Client: The target is an HU family DNA-binding protein, with this sequence: MTKQEFVDQVANSSGLGKSEAGKAVDSVLQVIEETLSRGGEVAFTGFGKFSVADRGARQGVNPQTGERIQIAASRVPRFSAGSSLKSAVKSGAGAPGGGEPGGGFGG

The starting minibinder is: SPGRRAVRRTQRALQRLLDDDAEFVREQDAELTRLEALGAPEEDFERVEQRMLEGGFIRLVQFMTLMALLRRAQRQAAREEAAEAAAGSQ

Predicted starting complex, target first:
């Protein structure tokens, strides 16, 4: 999905005009980028976070020669999905108190 | 029940989205490793990083949408279960 296709879907689902939806998407991306550039994080509780992840120094393989190489440490932007998303696929999480309606107890 | 079927369908869609996101991250990490091995110019790294940022945000919004649909489906299933229990108690 392209950024423009995404903006179109946001406009449709929110009732915003396409220009307004585009500005909103651009503003969110800009805030995330600026926050990460200062070493911060952007957290969306229940969904995940944007952070700067370390790609630690490691051994790699030159894909052209097959030679082992030392890859220097680096920092990259990363979205990490939250545990609640992963739980939702396993148990239907998001339904607090997943027991039966109260009529089932005391039987 | 319609509600329980909607829950399962939405959970499958959410699982596919999680799998697609994991594959996307692996692909971008592999590309970064390849660019590092080649000594690629900074512009190539910046392009991958921008893709990771935009892709992550798109996935986030898709996750939020699917979770809203899941919660709606779960409320419907709970209402169906409550109605079924009430009918059975006669």
């Amino acid at each position: 999905m392209t950024k423009q296709e995404f903006v179109d879907q946001v406009a449709n689902s929110s009732g915003l005009g396409k220009s307004e939806a585009g500005k909103a998407v651009d503003s969110v991306l800009q805030v995330i980028e600026e926050t990460l550039s200062r070493g911060g994080e952007v957290a969306f509780t229940g969904f995940g976070k944007f952070s700067v992840a370390d790609r630690g120094a490691r051994q790699g393989v030159n894909p052209q020669t097959g030679e082992r190489i030392q890859i220097a440490a680096s920092r990259v932007p990363r979205f990490s999905a939250g545990s609640s998303l992963k739980s939702a696929v396993k148990s239907g999480a998001g339904a607090p108190g997943g027991g039966e309606p109260g009529g089932g107890f005391g039987g | 029940s319609p509600g329980r079927r909607a829950v399962r369908r939405t959970q499958r869609a959410l699982q596919r989205l999680l799998d697609d996101d994991a594959e996307f991250v692996r692909e971008q990490d592999a590309e970064l490793t390849r660019l590092e091995a080649l000594g690629a110019p900074e512009e190539d790294f910046e392009r991958v990083e921008q893709r990771m940022l935009e892709g992550g945000f798109i996935r986030l919004v898709q996750f939020m949408t699917l979770m809203a649909l899941l919660r709606r489906a779960q409320r419907q299933a709970a209402r169906e279960e409550a109605a079924e229990a009430a009918a059975g108690s006669q």

Consultant: Every structure and every effect on binding discussed here is a computed prediction about the interface, not a measurement.

Client: The first candidate changes the binder's T to A at position 33 and R to V at position 34. Is it an upgrade or a downgrade?

Consultant: A predicted downgrade. T33, in helix 1, hydrogen bonds to target R55 and R58, while alanine has no hydroxyl and only grazes R55. Binder A37 also loses target P63. Position 34 makes no lasting contact either way, so the missing hydroxyl is the likelier cause, though the mutations are not separated.

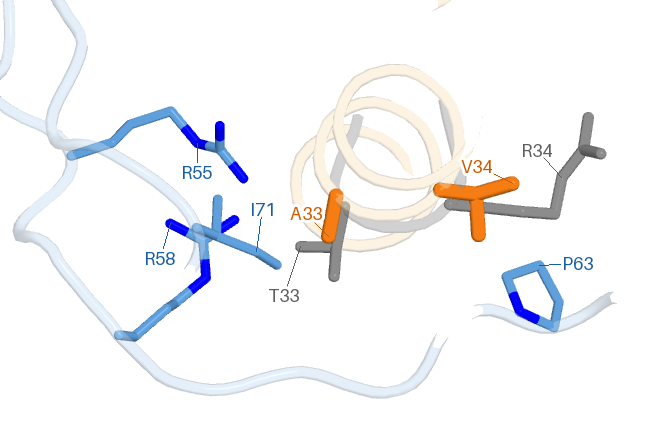
T to A at position 33 and R to V at position 34, with old side chains gray, new ones orange, and target R55, R58, P63 and I71 blue. These views use one predicted model apiece and draw its polar contacts as dashes; the text follows the consensus of the predictions, so the two can differ.

Client: With M to I at position 64 and Q to M at position 74, is binding tightened or loosened?

Consultant: Greatly loosened, by the look of the prediction. In helix 2, M64 rests against target F47, and Q74 hydrogen bonds to the backbone of target G92 and A95. Isoleucine changes the shape and methionine lacks the amide, but the candidate cannot be placed reliably, and either could be responsible.

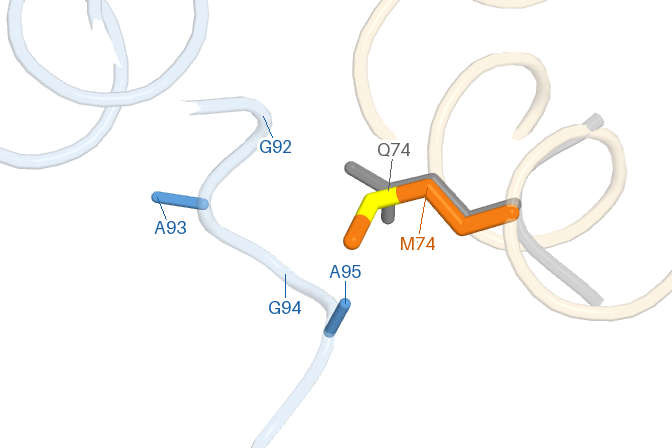
Q to M at position 74, overlaid on the incumbent's pose near target G92 to A95.

Client: Rank L to F at position 32 against the incumbent, still the starting design. Which binds more strongly?

Consultant: The incumbent, by a wide predicted margin. Its L32, in helix 1, lies against target R55. With phenylalanine no dependable binding mode emerges, perhaps because the rigid ring needs more room.

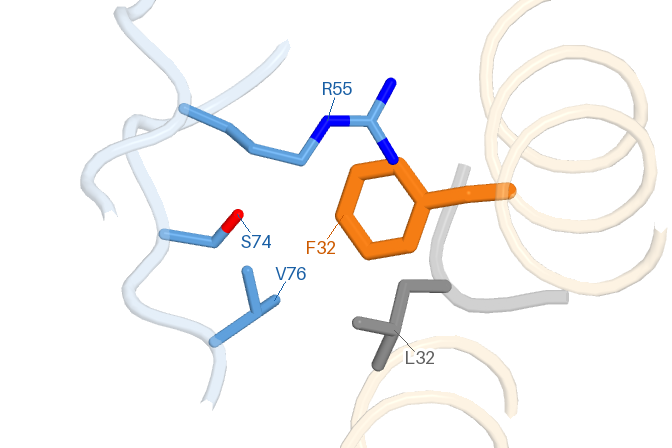
L to F at position 32, with target R55, S74 and V76.

Client: Can L to A at position 14 out-bind the incumbent?

Consultant: No, it is predicted to fall far short. L14 gives helix 1 a hydrophobic contact with target V89. Alanine is probably too short to reach it, and the candidate's placement is uncertain.

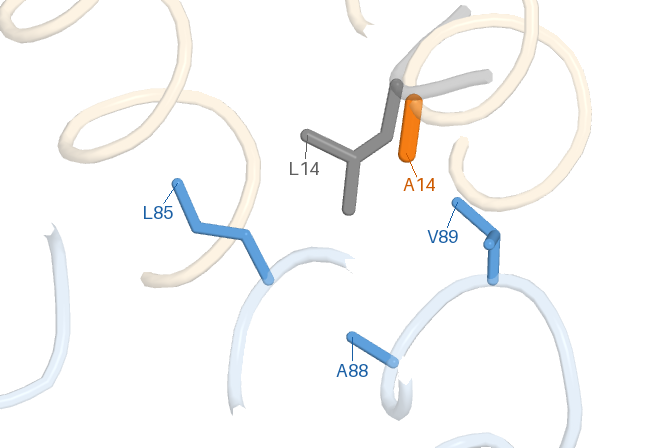
L to A at position 14, overlaid on the incumbent's pose near target L85, A88 and V89.

Client: Can Q to G at position 74 be regarded as beneficial?

Consultant: No, it is computed to be very detrimental, leaving no trustworthy complex. Glycine cannot make Q74's side-chain hydrogen bonds to the backbone of target G92 and A95, and its flexibility may also weaken helix 2.

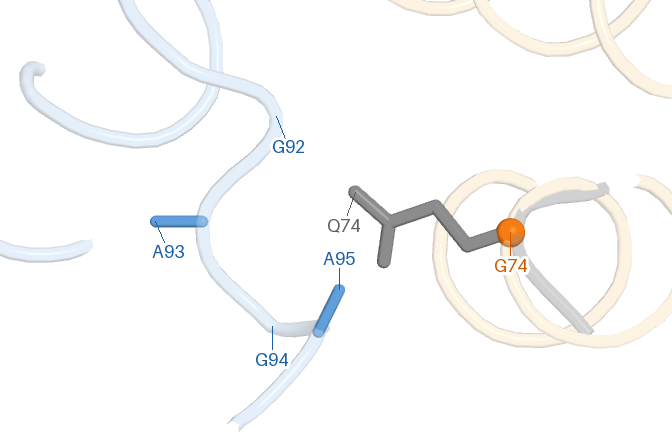
Q to G at position 74, overlaid on the incumbent's pose near target G92 to A95.

Client: Is E to R at position 36, with I to M at position 58, an upgrade or a downgrade?

Consultant: A large predicted downgrade, with no clear docking. E36, in helix 1, forms salt bridges with target R55 and R58 and touches target I71. Binder I58, in helix 2, meets target F6. An arginine facing arginines suggests repulsion, although the methionine may contribute.

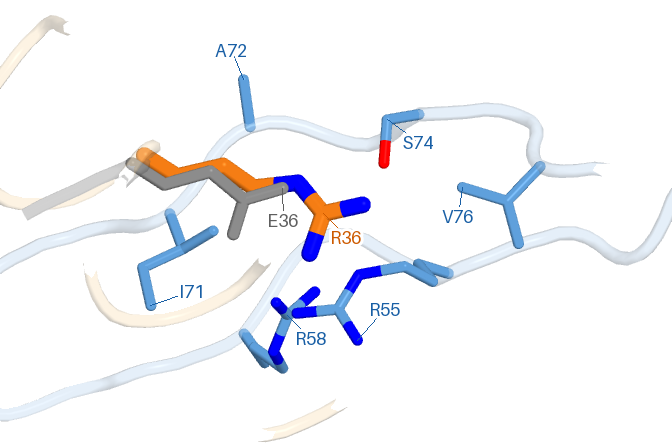
E to R at position 36, overlaid on the incumbent's pose near target R55, R58 and I71.

Client: Does M to V at position 64 tighten or loosen binding?

Consultant: It loosens it sharply, as modelled, and the binder has no settled position. Valine, like the earlier isoleucine, branches next to the backbone. Reaching target F47 may take methionine's long, flexible chain.

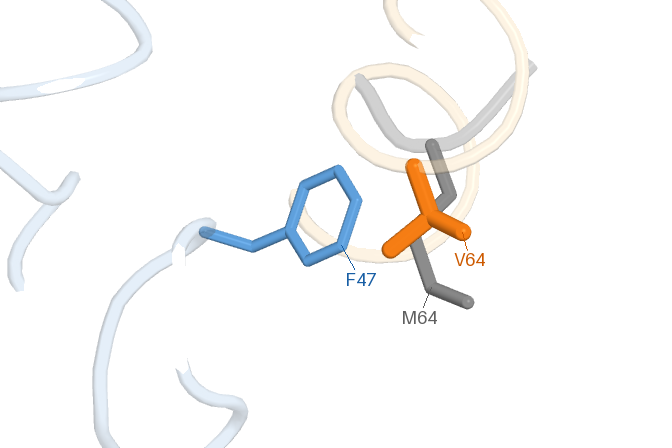
M to V at position 64, overlaid on the incumbent's pose near target F47.

Client: Which binds more strongly, F to R at position 63 or the incumbent?

Consultant: The incumbent is predicted to be far stronger. F63, in helix 2, nestles against target F79 and L85. Arginine would bring a charge into that oily patch, which may be why no convincing complex forms.

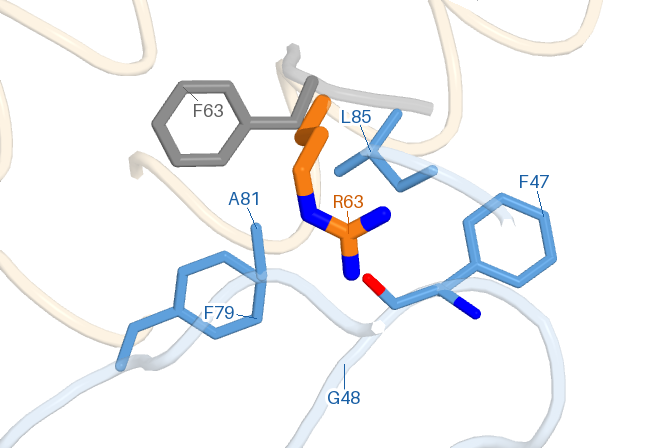
F to R at position 63, with target F47, F79 and L85.

Client: Can Q to F at position 11 out-bind the incumbent?

Consultant: No, its computed binding falls far short. Q11, in helix 1, hydrogen bonds to the backbone of target A88 and touches target G92. Phenylalanine cannot make that bond, a plausible cause, though its own contacts are unresolved.

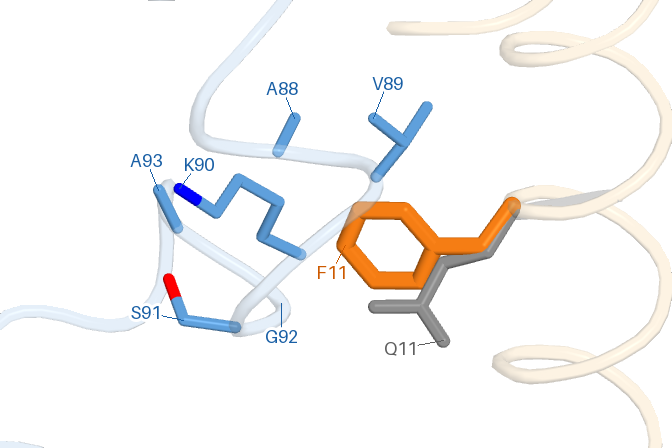
Q to F at position 11, overlaid on the incumbent's pose near target A88 and G92.

Client: Is L to E at position 18 beneficial for engaging the target?

Consultant: No, it is predicted to be highly detrimental. L18, in helix 1, sits against target K86 and V89. Glutamate might seem a partner for the lysine, but no reliable arrangement appears, suggesting that nonpolar contact matters more here.

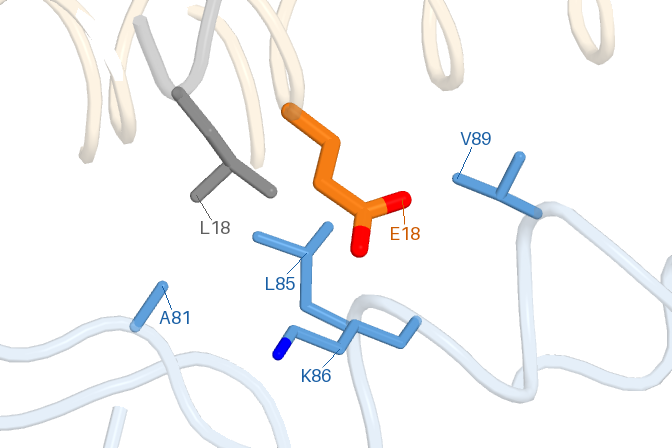
L to E at position 18, with target L85, K86 and V89.

Client: Is F to D at position 57 an upgrade or a downgrade?

Consultant: A steep downgrade in the prediction, without a credible bound structure. F57, in helix 2, fits against target F6, V28 and L29. A small, charged aspartate would fill that hydrophobic space poorly and be costly to bury.

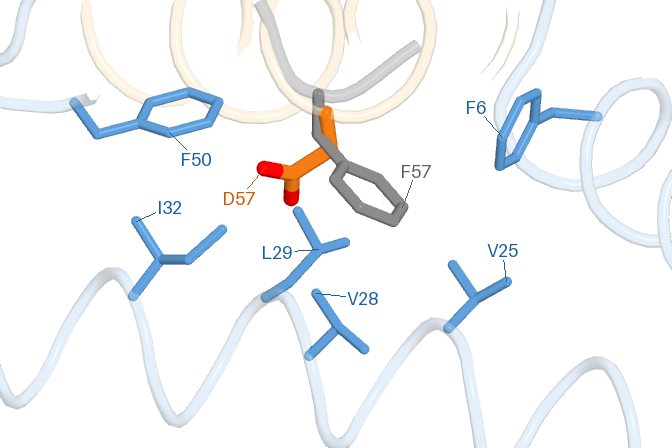
F to D at position 57, overlaid on the incumbent's pose near target F6, V28 and L29.

Client: With F to H at position 45, is binding tightened or loosened?

Consultant: Tightened, according to the prediction, and this candidate becomes the incumbent. F45, in helix 2, has no persistent target contact, and histidine only brushes target V76, so local contacts hardly explain it. Elsewhere, binder L53, E54 and M64 gain contact with target P77, K3 and F44, respectively. Binder V25 and D29 lose target R78, and binder A37 loses target P63. The helices may be settling a little differently.

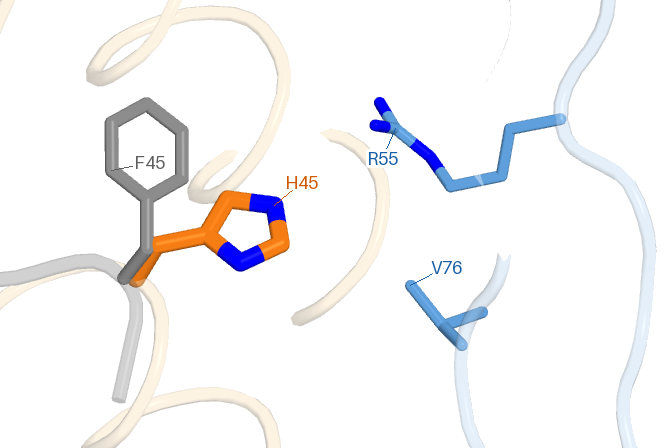
F to H at position 45, with target R55 and V76.

Client: Keeping H45, how does M to F at position 52 rank against the new incumbent?

Consultant: The incumbent is expected to bind more strongly. Its M52, in helix 2, lies against target V76 and P77, whereas phenylalanine holds no regular contact. A flexible chain seems to follow this surface better than a ring.

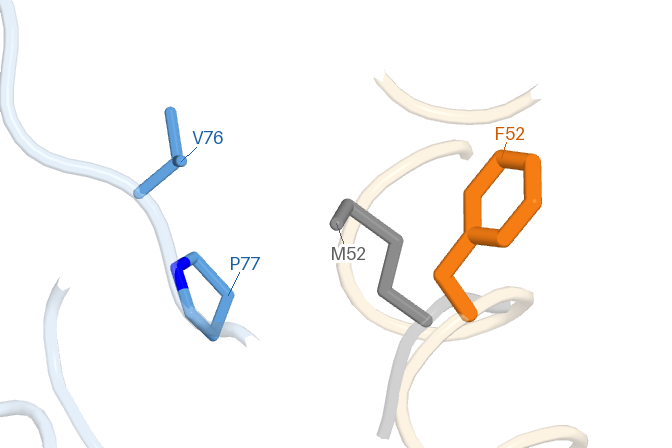
M to F at position 52, with target V76 and P77.

Client: Can Q to F at position 15 out-bind the incumbent?

Consultant: No, it is modelled as far weaker. Q15, in helix 1, touches target V89, and phenylalanine does not. The binder shifts, and its L14, L38 and E54 lose target V89, Q64 and K3, respectively, so the disturbance appears to spread.

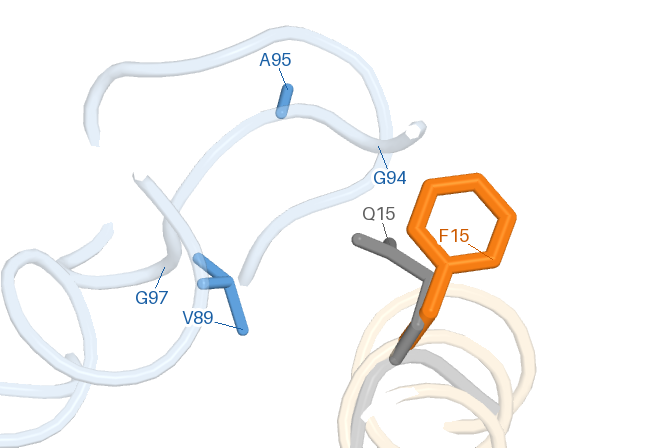
Q to F at position 15, with target V89, G94, A95 and G97.

Client: Can I to R at position 58 be counted as beneficial?

Consultant: No, the predicted effect is detrimental. Arginine keeps isoleucine's contact with target F6 and adds a hydrogen bond to the backbone of target M1, while binder F57 gains target V25. However, binder E54 and M64 lose target K3 and F44. Those losses, or a charge beside a hydrophobic patch, may outweigh the gains.

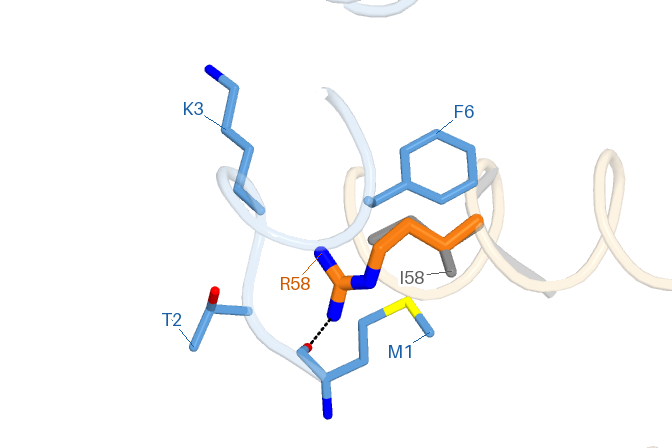
I to R at position 58, with target M1, K3 and F6.

Client: Is T to Q at position 33, with M to Y at position 52, an upgrade or a downgrade?

Consultant: A major computed downgrade, with the docking left uncertain. Glutamine may be too long to reproduce T33's hydrogen bonds to target R55 and R58, and tyrosine again puts a ring where methionine meets target V76 and P77. Neither can be blamed alone.

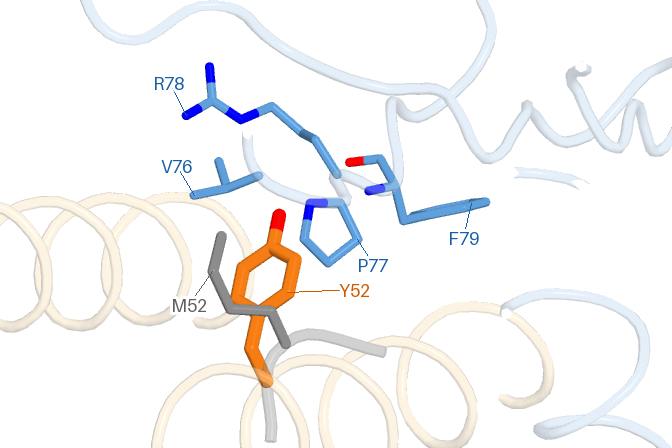
M to Y at position 52, overlaid on the incumbent's pose near target V76 and P77.

Client: Do F to K at position 57 and I to E at position 58 tighten or loosen binding?

Consultant: They loosen it drastically in the prediction, which finds no secure placement. Together, the original residues cover target F6, V28 and L29. The result fits the earlier charged replacements at both positions: this patch seems to need nonpolar partners.

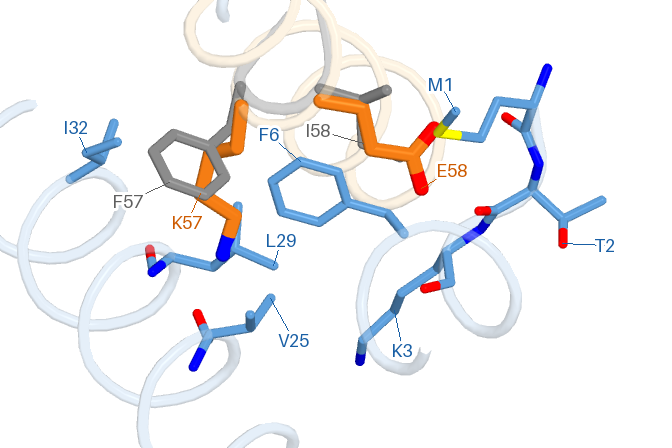
F to K at position 57 and I to E at position 58, overlaid on the incumbent's pose near target F6 and L29.

Client: Rank R to P at position 16, with Q to M at position 50, against the incumbent.

Consultant: The incumbent has much stronger predicted binding. Position 16 has no stable target contact before or after, and position 50, in helix 2, only skims target E33 in both. Binder M64 loses target F44, but the contacts explain little. Proline may disrupt helix 1, though its effect is not isolated.

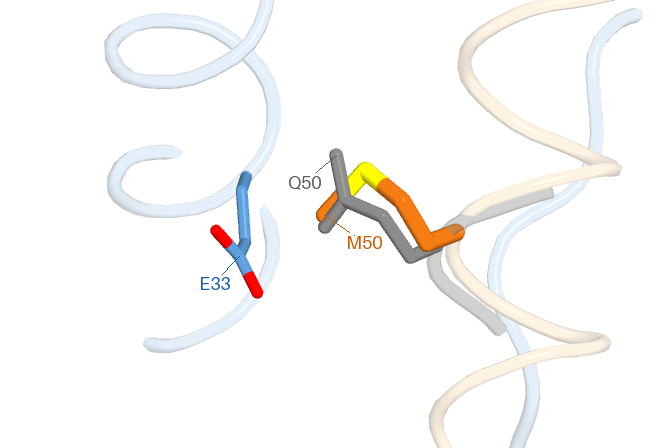
Q to M at position 50, with target E33.

Client: Can D to Y at position 21, with E to A at position 49, out-bind the incumbent?

Consultant: Yes, it is predicted to, and both mutations are kept. D21, in helix 1, scarcely reaches target F79, whereas tyrosine lies against it and hydrogen bonds to its backbone. In helix 2, alanine preserves E49's contact with target P77. Binder L14 also gains target L85, and binder V25 regains target R78. Tyrosine's ring and hydroxyl plausibly suit this site, but the credit belongs to the pair.

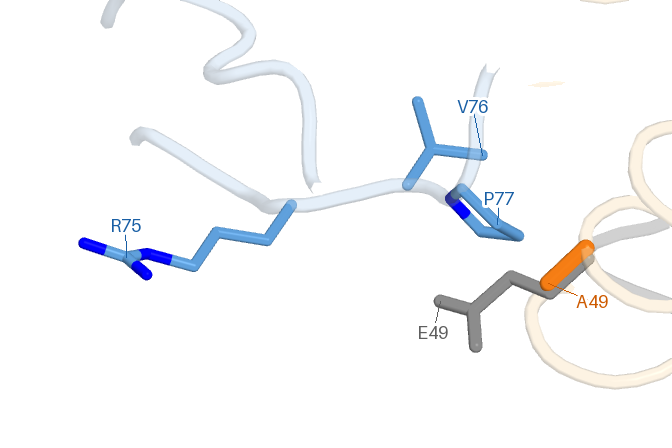
E to A at position 49, with target R75, V76 and P77.

Client: Which design is best overall?

Consultant: The one carrying D to Y at position 21, F to H at position 45 and E to A at position 49. Its predicted binding is far better than the starting design's, and its interface is modelled with confidence.

Its sequence is: SPGRRAVRRTQRALQRLLDDYAEFVREQDAELTRLEALGAPEEDHERVAQRMLEGGFIRLVQFMTLMALLRRAQRQAAREEAAEAAAGSQ

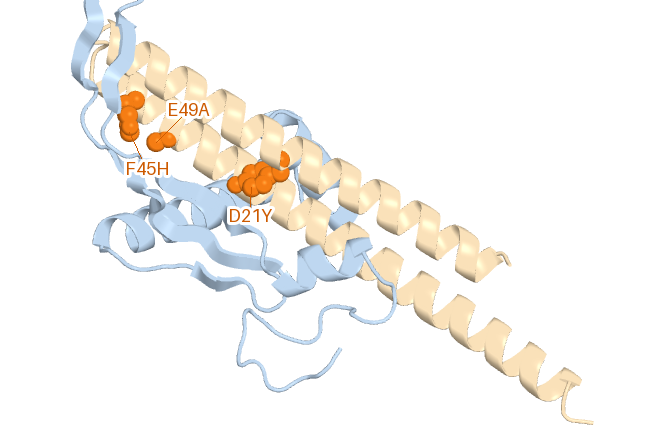
The final complex, with the target pale blue, the binder pale orange, and the changed side chains Y21, H45 and A49 as orange spheres.

Client: What does this target want from a binder?

Consultant: The predictions favor a hydrophobic face on helix 2. Binder F57 and I58 cover the area around target F6, while binder F63 and M64 meet target F79, L85, F44 and F47. Binder L53, L60, V61 and M67 extend that face, although they are untested. Flexible methionine is preferred at positions 52 and 64.

On helix 1, they favor leucines at 14 and 18 against target V89 and at 32 against target R55, with glutamines at 11 and 15. A short hydroxyl side chain at 33 and an acid at 36 appear to suit target R55 and R58. Binder H45 is favored, as is Y21 together with A49. Glutamine is also preferred at 74, although its hydrogen bonds are not among the final contacts.

The predictions argue against charges at 18, 57, 58 and 63, aromatic rings at 11, 15, 32 and 52, and shortened side chains at 14, 64 and 74. Charge reversal at 36 and proline within helix 1 also look unfavorable, though that evidence comes only from paired mutations.